The starting design was an antibody Fv modelled against the electron transport complex protein RnfB from Gammaproteobacteria, with its heavy chain making most of the contact.

Target: MSLVQQIDQLLPQTQCEQCGFEGCLPYAQALSEGESDINRCPPGGEPVMRALAQLLDRPEKAIDPECGTPSPIHTVYIDETLCIGCTKCLQACPVDAIVGAKKKMHTIIASECTGCDLCIPPCPLDCIHIVPSQEENLPAIGLSPEQKIRAAKSRARHEARQARNANRTTITKTLPPQEKTLANRSSDADMLSLIAMAKAKTQAKHTKRD

Starting design: VH: QVQLQESGPGLVKPSETLSLTCTVSGFKQSSPFVHWVRQAPGKGLEWLGVIRYRGTRNYNTPFTSRLTISVDTSKNQFSLKLSSVTAADTAVYYCARKGGSAFAHWGQGTLVTVSS VL: EIVLTQSPDFQSVTPKEKVTITCRASQSVLHELHWYQQKPDQSPKLLIKHASKLQSGIPSRFSGSGSGTDFTLTINSLEAEDAATYYCQQTDQFPYTFGQGTKLEIK

Predicted starting complex, target first:
Amino acid sequence: MSLVQQIDQLLPQTQCEQCGFEGCLPYAQALSEGESDINRCPPGGEPVMRALAQLLDRPEKAIDPECGTPSPIHTVYIDETLCIGCTKCLQACPVDAIVGAKKKMHTIIASECTGCDLCIPPCPLDCIHIVPSQEENLPAIGLSPEQKIRAAKSRARHEARQARNANRTTITKTLPPQEKTLANRSSDADMLSLIAMAKAKTQAKHTKRD
Amino acid sequence: QVQLQESGPGLVKPSETLSLTCTVSGFKQSSPFVHWVRQAPGKGLEWLGVIRYRGTRNYNTPFTSRLTISVDTSKNQFSLKLSSVTAADTAVYYCARKGGSAFAHWGQGTLVTVSS
Amino acid sequence: EIVLTQSPDFQSVTPKEKVTITCRASQSVLHELHWYQQKPDQSPKLLIKHASKLQSGIPSRFSGSGSGTDFTLTINSLEAEDAATYYCQQTDQFPYTFGQGTKLEIK
Repeated sequence: MSLVQQIDQLLPQTQCEQCGFEGCLPYAQALSEGESDINRCPPGGEPVMRALAQLLDRPEKAIDPECGTPSPIHTVYIDETLCIGCTKCLQACPVDAIVGAKKKMHTIIASECTGCDLCIPPCPLDCIHIVPSQEENLPAIGLSPEQKIRAAKSRARHEARQARNANRTTITKTLPPQEKTLANRSSDADMLSLIAMAKAKTQAKHTKRD
Repeated sequence: QVQLQESGPGLVKPSETLSLTCTVSGFKQSSPFVHWVRQAPGKGLEWLGVIRYRGTRNYNTPFTSRLTISVDTSKNQFSLKLSSVTAADTAVYYCARKGGSAFAHWGQGTLVTVSS
Repeated sequence: EIVLTQSPDFQSVTPKEKVTITCRASQSVLHELHWYQQKPDQSPKLLIKHASKLQSGIPSRFSGSGSGTDFTLTINSLEAEDAATYYCQQTDQFPYTFGQGTKLEIK
């Protein structure tokens, strides 16, 4: 097993990009090459940092604050009464844990959600909320057996998503430039208009004191 | 081969907004976040802030009300805006990136003078 | 906020001598203390990371030590080109802070 694979197996596969890399595997690759440090994974927290320290024979260190603060394990849910079906959350999910279609409400498959929160900022109506979860008996070093099972599933879903996106990119590159521009312009304009109208309705109904 | 280069007007009038751009080239993935640091003439280094994942921003305490850091990922450009400037904001402004936990990569710096 | 206090503020030194600069943090920063060299009209240059790790390309006459709150930068056998201002920096927590600087001059 390569060093990159050994590192990647210690990571929780949240795929949150908090480390600044475009996924857990790119972070593992940077670590294996000496280009990054063991303290950049807040979802893994101290236990993952310690496992990386042991594997790479490096001194332990606190999680880098630029990557965020370790937080409790959680999932998210979509408030279906606010959702307009803009697909922004669907496009952001690194493990394809969101189901829905354009102009239809979306929902989170909680058992597949990594708690990465990548879907939250793109939501134009703030439909997505955190569901705290309590896990006990977390190990001092590395991932628990339950975390390893979830990480393996999340890695497989992320890899499958990457394979689909690579196939879509290849198809897009073979299209004439004029057709790409036309398709993007018309679809984007319709969606932007829908989002703008939804924001206006939400703002008009929302009464708050700051 | 990571290179950072600051650019912007060298002179800004008091009470106006200082606006700078950091252009990053030769980018390698050791730490993608760009920090801003300044140095008043004859003085020490002062960390200003950073924009991180999901557009999260952290600013040094004195600047929380005046500082805005932003990024245009399509152009690999990072921006700094400091509003309501005074002569105390005259400084060389740097952008910097980490290599590991330390700032291994610095721009050449750009002097901004705040004067009437 | 973590305040870093360097000592001395200024030192005039003879070539080939050993120079020691200290940095004291107002609270523990573990090993997240770094040292930079800055020459006039130049950007800072990283010398030492994580208290004691020499940055690639930096001469071996530079070394760092310490952890927690007390840190030391040492230049063994000072060269004329080492005349500069030296800064410590912590990255253990936001806001990141620098020491006030130590200026070294030859003679």

Numbering is sequential along each chain. Heavy-chain Q29, F33 and Y53 lay along the target loop from Q18 to F21, while heavy-chain F33, H35, R52 and K98 surrounded target E66. Light-chain F94 rested on target P65 and E66, and light-chain H50 reached target K61. All structures and binding effects here are computed rather than measured, and may be mistaken.

Trial 1 combined heavy-chain Q29W and S101T. The glutamine had rested on target F21, and the serine had grazed target D37, N39 and D64. The pair ranked lower, leaving the start as the incumbent, or best design so far. The variant could not be placed reliably on the target, so no contacts explain the result.

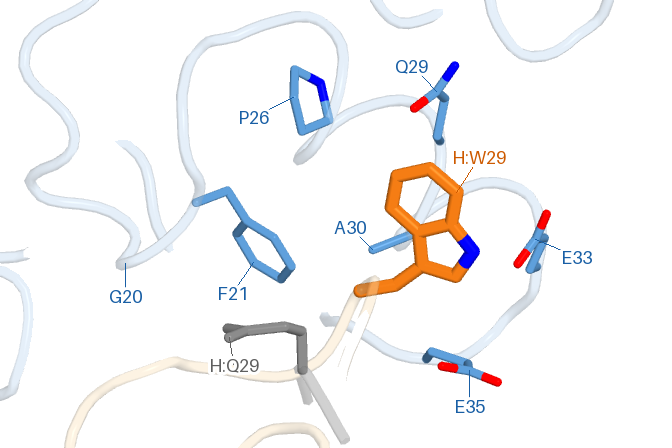
Heavy-chain Q29W near target F21 and E33, with the old side chain gray, the new one orange and target residues blue. Here and below, any dashes link polar atoms that lie close in one sampled model; the description keeps to bonds found in a majority of the models.

Trial 2 made light-chain D92L, replacing an aspartate that brushed target P65. This was predicted to stabilize the complex greatly and was carried forward. The leucine only skimmed target A62 and P65, but light-chain Y96 now packed against that proline. Removing a negative charge near the target's acidic D64 and E66 may have mattered more than leucine's own contacts.

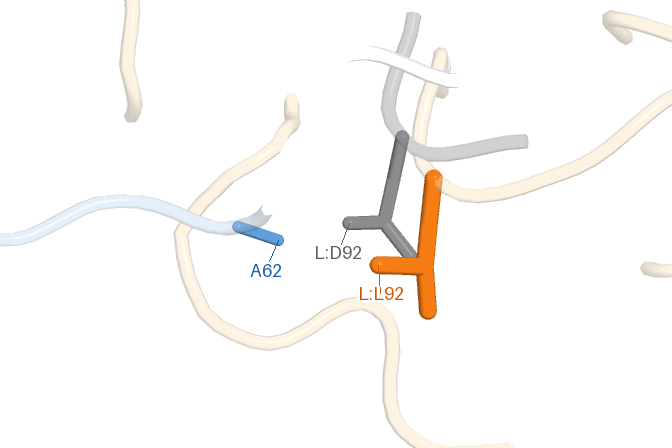
Light-chain D92L beside target A62.

Trial 3 introduced heavy-chain G99F and G100D. The first glycine had no consistent partner, and the second lay at the fringe of target D37, R40 and D64. The variant ranked higher and became the incumbent. The phenylalanine leaned on target E35, while the aspartate formed salt bridges with target R58 and K61. These additions apparently outweighed repulsion from nearby target D37, though neither substitution was tested alone.

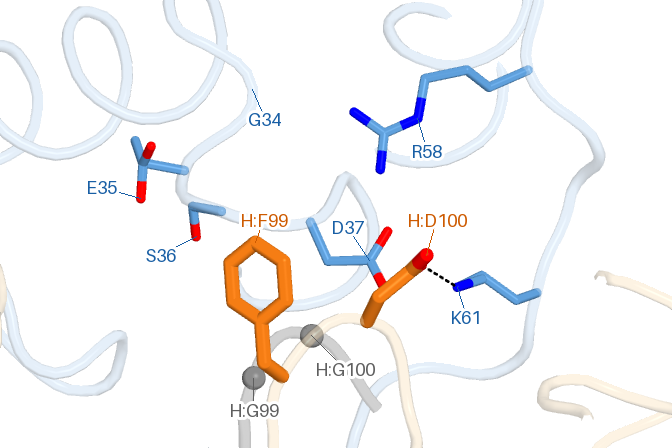
Heavy-chain G99F and G100D among target E35, D37, R58 and K61.

Trial 4 brought together heavy-chain S30D, S31V and R52Y. Both serines had made backbone hydrogen bonds to target G20, the first also touching target E22. The arginine had lain against target E66, hydrogen-bonding to the backbone there and at P65. The set was predicted to be strongly deleterious and was dropped. No trustworthy pose emerged, but losing arginine's hydrogen bonds and placing an acid near target E22 are plausible costs.

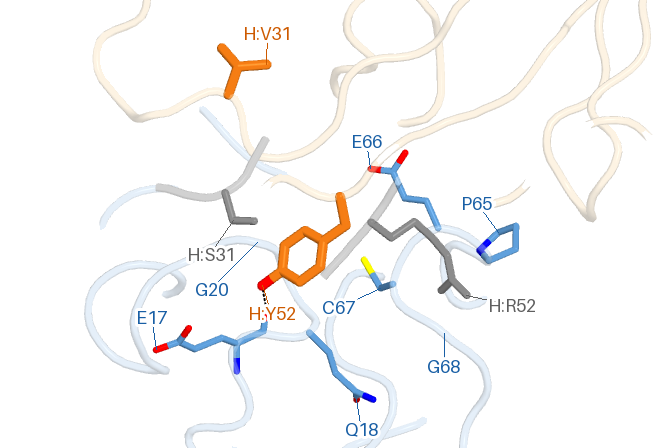
Heavy-chain R52Y and S31V with target G20, P65 and E66.

Trial 5 tested heavy-chain K98T, where lysine had formed a salt bridge with target D64 and packed against target E66. The substitution was predicted to be neutral, and the incumbent kept lysine. Threonine hydrogen-bonded to target E66 and preserved the packing, perhaps offsetting the lost salt bridge, although contacts also shifted elsewhere.

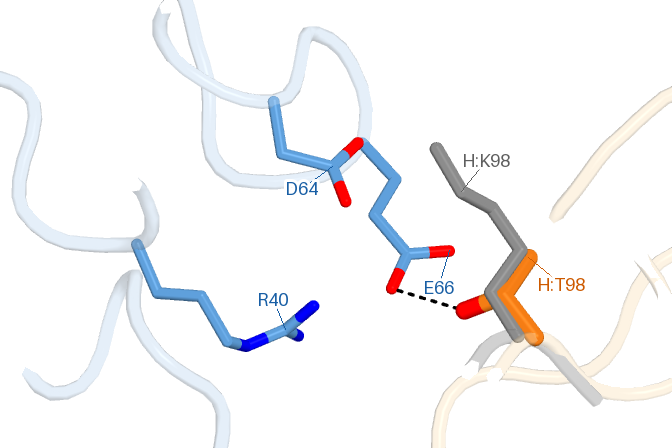
Heavy-chain K98T near target R40, D64 and E66.

Trial 6 made heavy-chain Q29R, T56K and R57T. The glutamine had touched target G20 and F21 and hydrogen-bonded to the backbone of target C19; the other two had no lasting contacts. Predicted to be beneficial as a set, all three entered the incumbent. The new arginine stayed against target F21 and added salt bridges to target E33 and E35. The lysine merely grazed target P121, and the threonine found no partner. A long, positive side chain beside two acids is the likeliest explanation, though its contribution was not isolated.

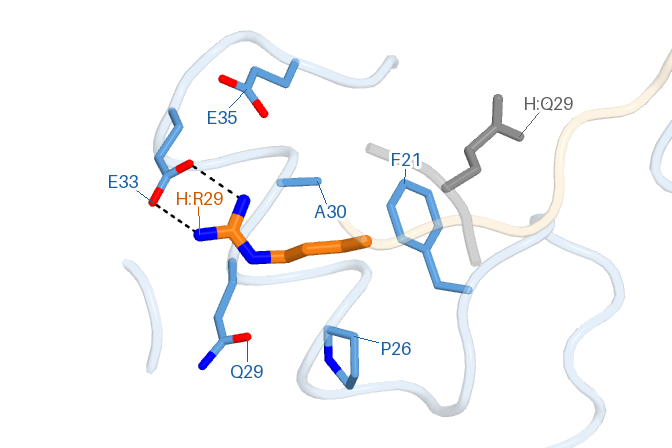
Heavy-chain Q29R near target F21, E33 and E35, with the old binder laid onto the new pose.

Trial 7 paired light-chain H50F and L92E. The histidine had rested on target K61, and the leucine had lightly touched target P65. This variant ranked lower than the incumbent. Both new residues kept the same partners, while heavy-chain R54 lost a salt bridge to target E17. The return of an acid to light-chain position 92 may have hurt, consistent with trial 2, but the phenylalanine could share the blame.

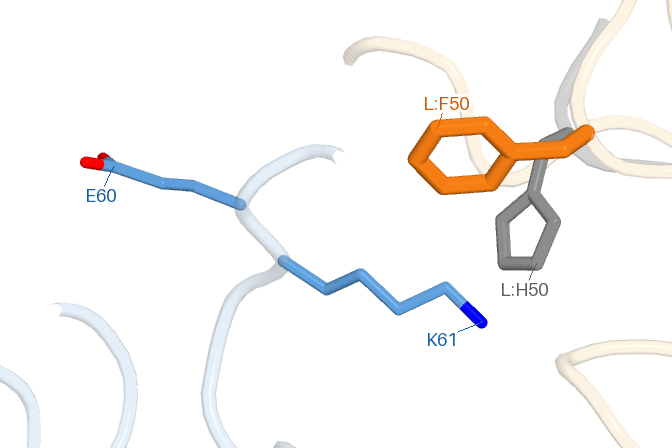
Light-chain H50F beside target E60 and K61.

Trial 8 combined heavy-chain S31N and F33R with light-chain L92T. The serine had bonded through its backbone to target G20, the phenylalanine had covered target G20, E66 and C67, and the leucine had brushed target P65. Together the substitutions were predicted to destabilize the complex severely. All three replacements made only glancing contacts, and the backbone bond disappeared. Arginine formed no salt bridge with target E66, suggesting that opposite charge was a poor exchange for a well-seated ring.

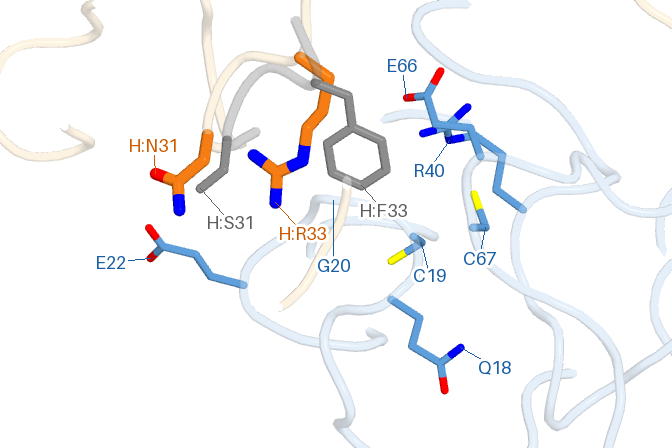
Heavy-chain F33R and S31N with target G20, E22, E66 and C67.

In trial 9, heavy-chain S30T and S101I replaced serines that had, respectively, touched target F21 and hydrogen-bonded to target K61. The pair was predicted to be deleterious. Threonine kept its contact and gained a hydrogen bond to the target G20 backbone, but isoleucine only skimmed target D37, N39 and K61. Trading a hydroxyl for hydrocarbon in that polar patch probably cost more than was gained.

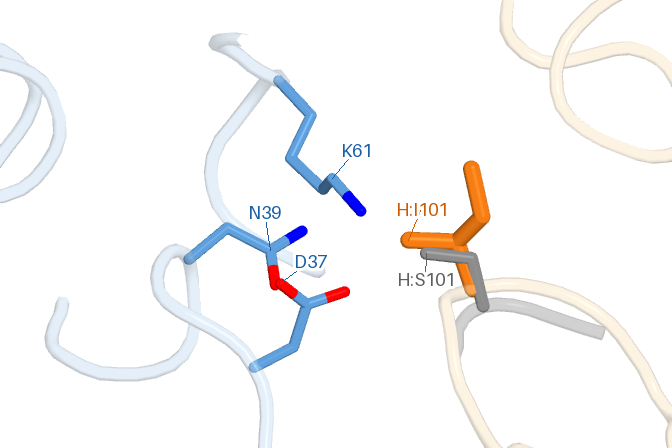
Heavy-chain S101I among target D37, N39 and K61.

Trial 10 substituted two aromatic residues through heavy-chain F33G and light-chain F94M. The first had packed against target G20, E66 and C67, the second against target P65 and E66. The result ranked far lower. Glycine retained just a trace of contact with target E66, while methionine kept that partner but lost target P65. Thinner packing around the glutamate was the likely cause.

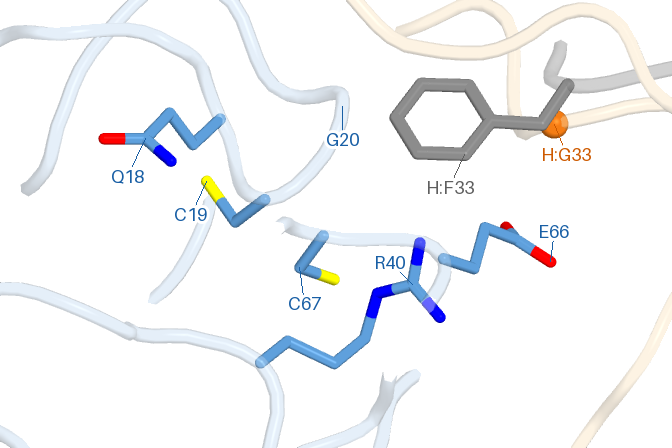
Heavy-chain F33G facing target G20, E66 and C67.

Trial 11 made heavy-chain S31G, Y53R and S101Q. The serines had hydrogen-bonded to target G20 and K61, respectively, and the tyrosine had lain over target E17 and Q18, hydrogen-bonding to the latter. The combination was predicted to be strongly deleterious. Yet glycine kept the backbone bond, arginine formed salt bridges with target E17 and E22, and glutamine hydrogen-bonded to target N39. Contacts with target Q18 and K61 were lost, and the new polar pairs may not have repaid the cost of shedding water.

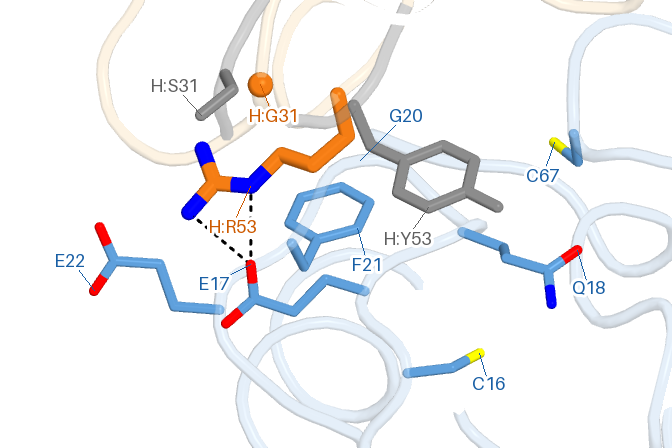
Heavy-chain Y53R and S31G along target E17, Q18, G20 and E22.

Trial 12 joined heavy-chain S31H and F99K to light-chain E32Y. In that order, the old residues had bonded to the target G20 backbone, leaned on target E35 and grazed target K61. The variant ranked much lower than the incumbent. Histidine kept the backbone bond and added a hydrogen bond to target E22, and tyrosine bonded to the target A62 backbone, but lysine scarcely reached target G34. Lost packing on target E35, and between heavy-chain R29 and target F21, may have outweighed the new bonds.

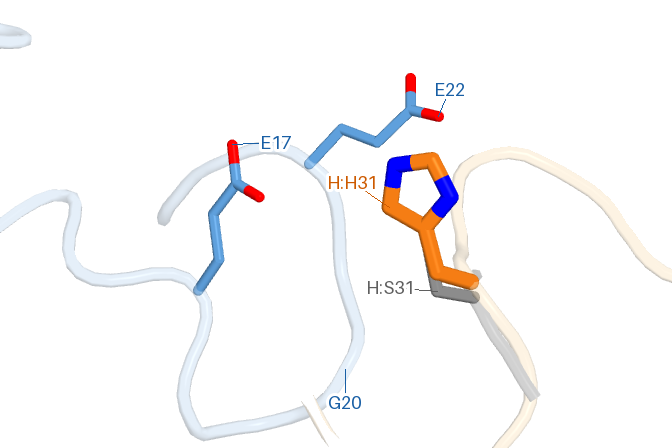
Heavy-chain S31H near target E17, G20 and E22.

Trial 13 tried heavy-chain S31T and light-chain E32D, again altering the serine bonded to target G20 and the glutamate at the edge of target K61. The ranking was essentially unchanged, so the incumbent stayed. Threonine made only faint contact with target G20, as did aspartate with target A62. The backbone bond vanished, along with one from heavy-chain R52 to target C67, suggesting that neither was essential.

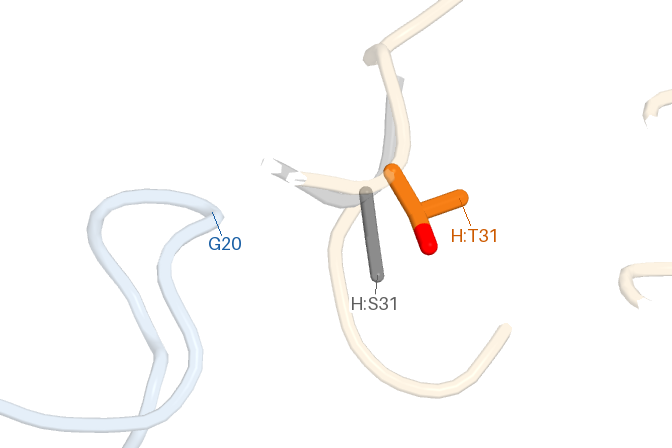
Heavy-chain S31T beside target G20.

Trial 14 combined heavy-chain F33S and K98Y. The phenylalanine had spanned target G20, E66 and C67, while the lysine had paired with target D64 and touched target E66. These were predicted to destabilize the complex greatly. Serine hydrogen-bonded to target E66 and tyrosine to target D64, but neither replaced the ring's packing on target G20 and C67. Since the lysine had been replaceable in trial 5, the missing ring is the stronger suspect, although tyrosine's bulk may also have hurt.

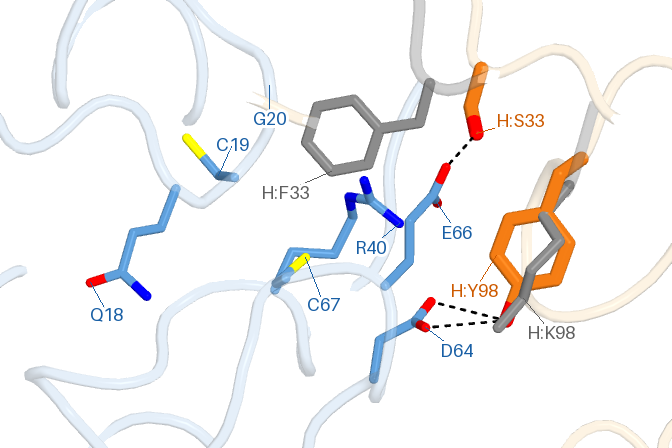
Heavy-chain F33S and K98Y with target G20, D64, E66 and C67.

Trial 15 made heavy-chain R29Y and F99K. The arginine had rested on target F21 and paired with target E33 and E35, and the phenylalanine had also touched target E35. The variant ranked lower. Tyrosine packed against target F21, Q29, A30 and E33, hydrogen-bonding to the last, while lysine bonded to the target G34 backbone and formed a salt bridge with target E35. This exchange of charged and aromatic roles apparently suited the acidic patch less well, though the contacts alone do not show why.

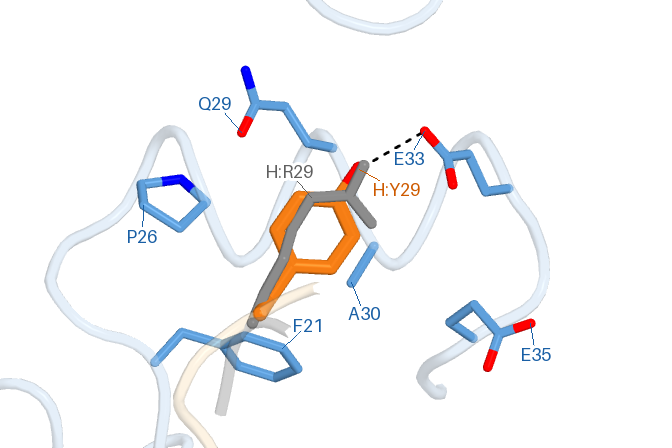
Heavy-chain R29Y against target F21, Q29, A30 and E33.

The best design overall came from trial 6 and ranked far higher than the start. It carried light-chain D92L and heavy-chain Q29R, T56K, R57T, G99F and G100D.

Final design: VH: QVQLQESGPGLVKPSETLSLTCTVSGFKRSSPFVHWVRQAPGKGLEWLGVIRYRGKTNYNTPFTSRLTISVDTSKNQFSLKLSSVTAADTAVYYCARKFDSAFAHWGQGTLVTVSS VL: EIVLTQSPDFQSVTPKEKVTITCRASQSVLHELHWYQQKPDQSPKLLIKHASKLQSGIPSRFSGSGSGTDFTLTINSLEAEDAATYYCQQTLQFPYTFGQGTKLEIK

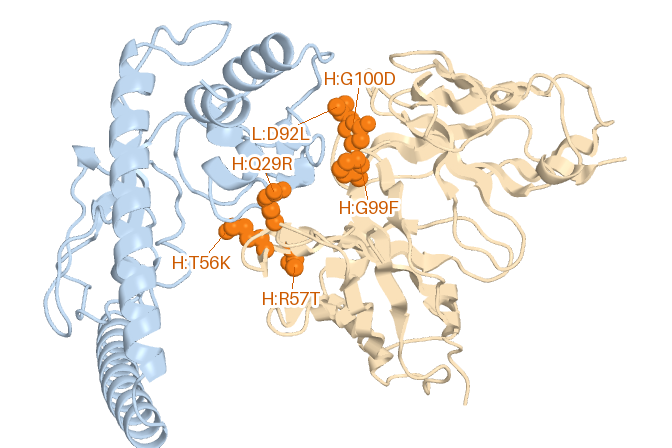
The whole final complex, with the target pale blue, the binder pale orange and side chains that differ from the start as orange spheres.

The predictions favored a binder that enclosed target P65 and E66 while covering the target loop from E17 to F21. That meant aromatic rings at heavy-chain 33 and 53 and light-chain 94, plus arginine at heavy-chain 52 to hydrogen-bond to the target backbone. Every variant altering one of these ranked far lower, though always with other substitutions present.

Around that core, the favored arrangement had heavy-chain R29 and F99 at the target's acidic E33 and E35 patch, and heavy-chain D100 and a small, polar S101 facing target K61. Leucine in place of aspartate at light-chain 92 was the clearest single predicted gain, while heavy-chain 31 and 98 tolerated threonine. The predictions argued against an acid at light-chain 92, larger residues at heavy-chain 101, and giving up aromatic packing merely to add hydrogen bonds or salt bridges.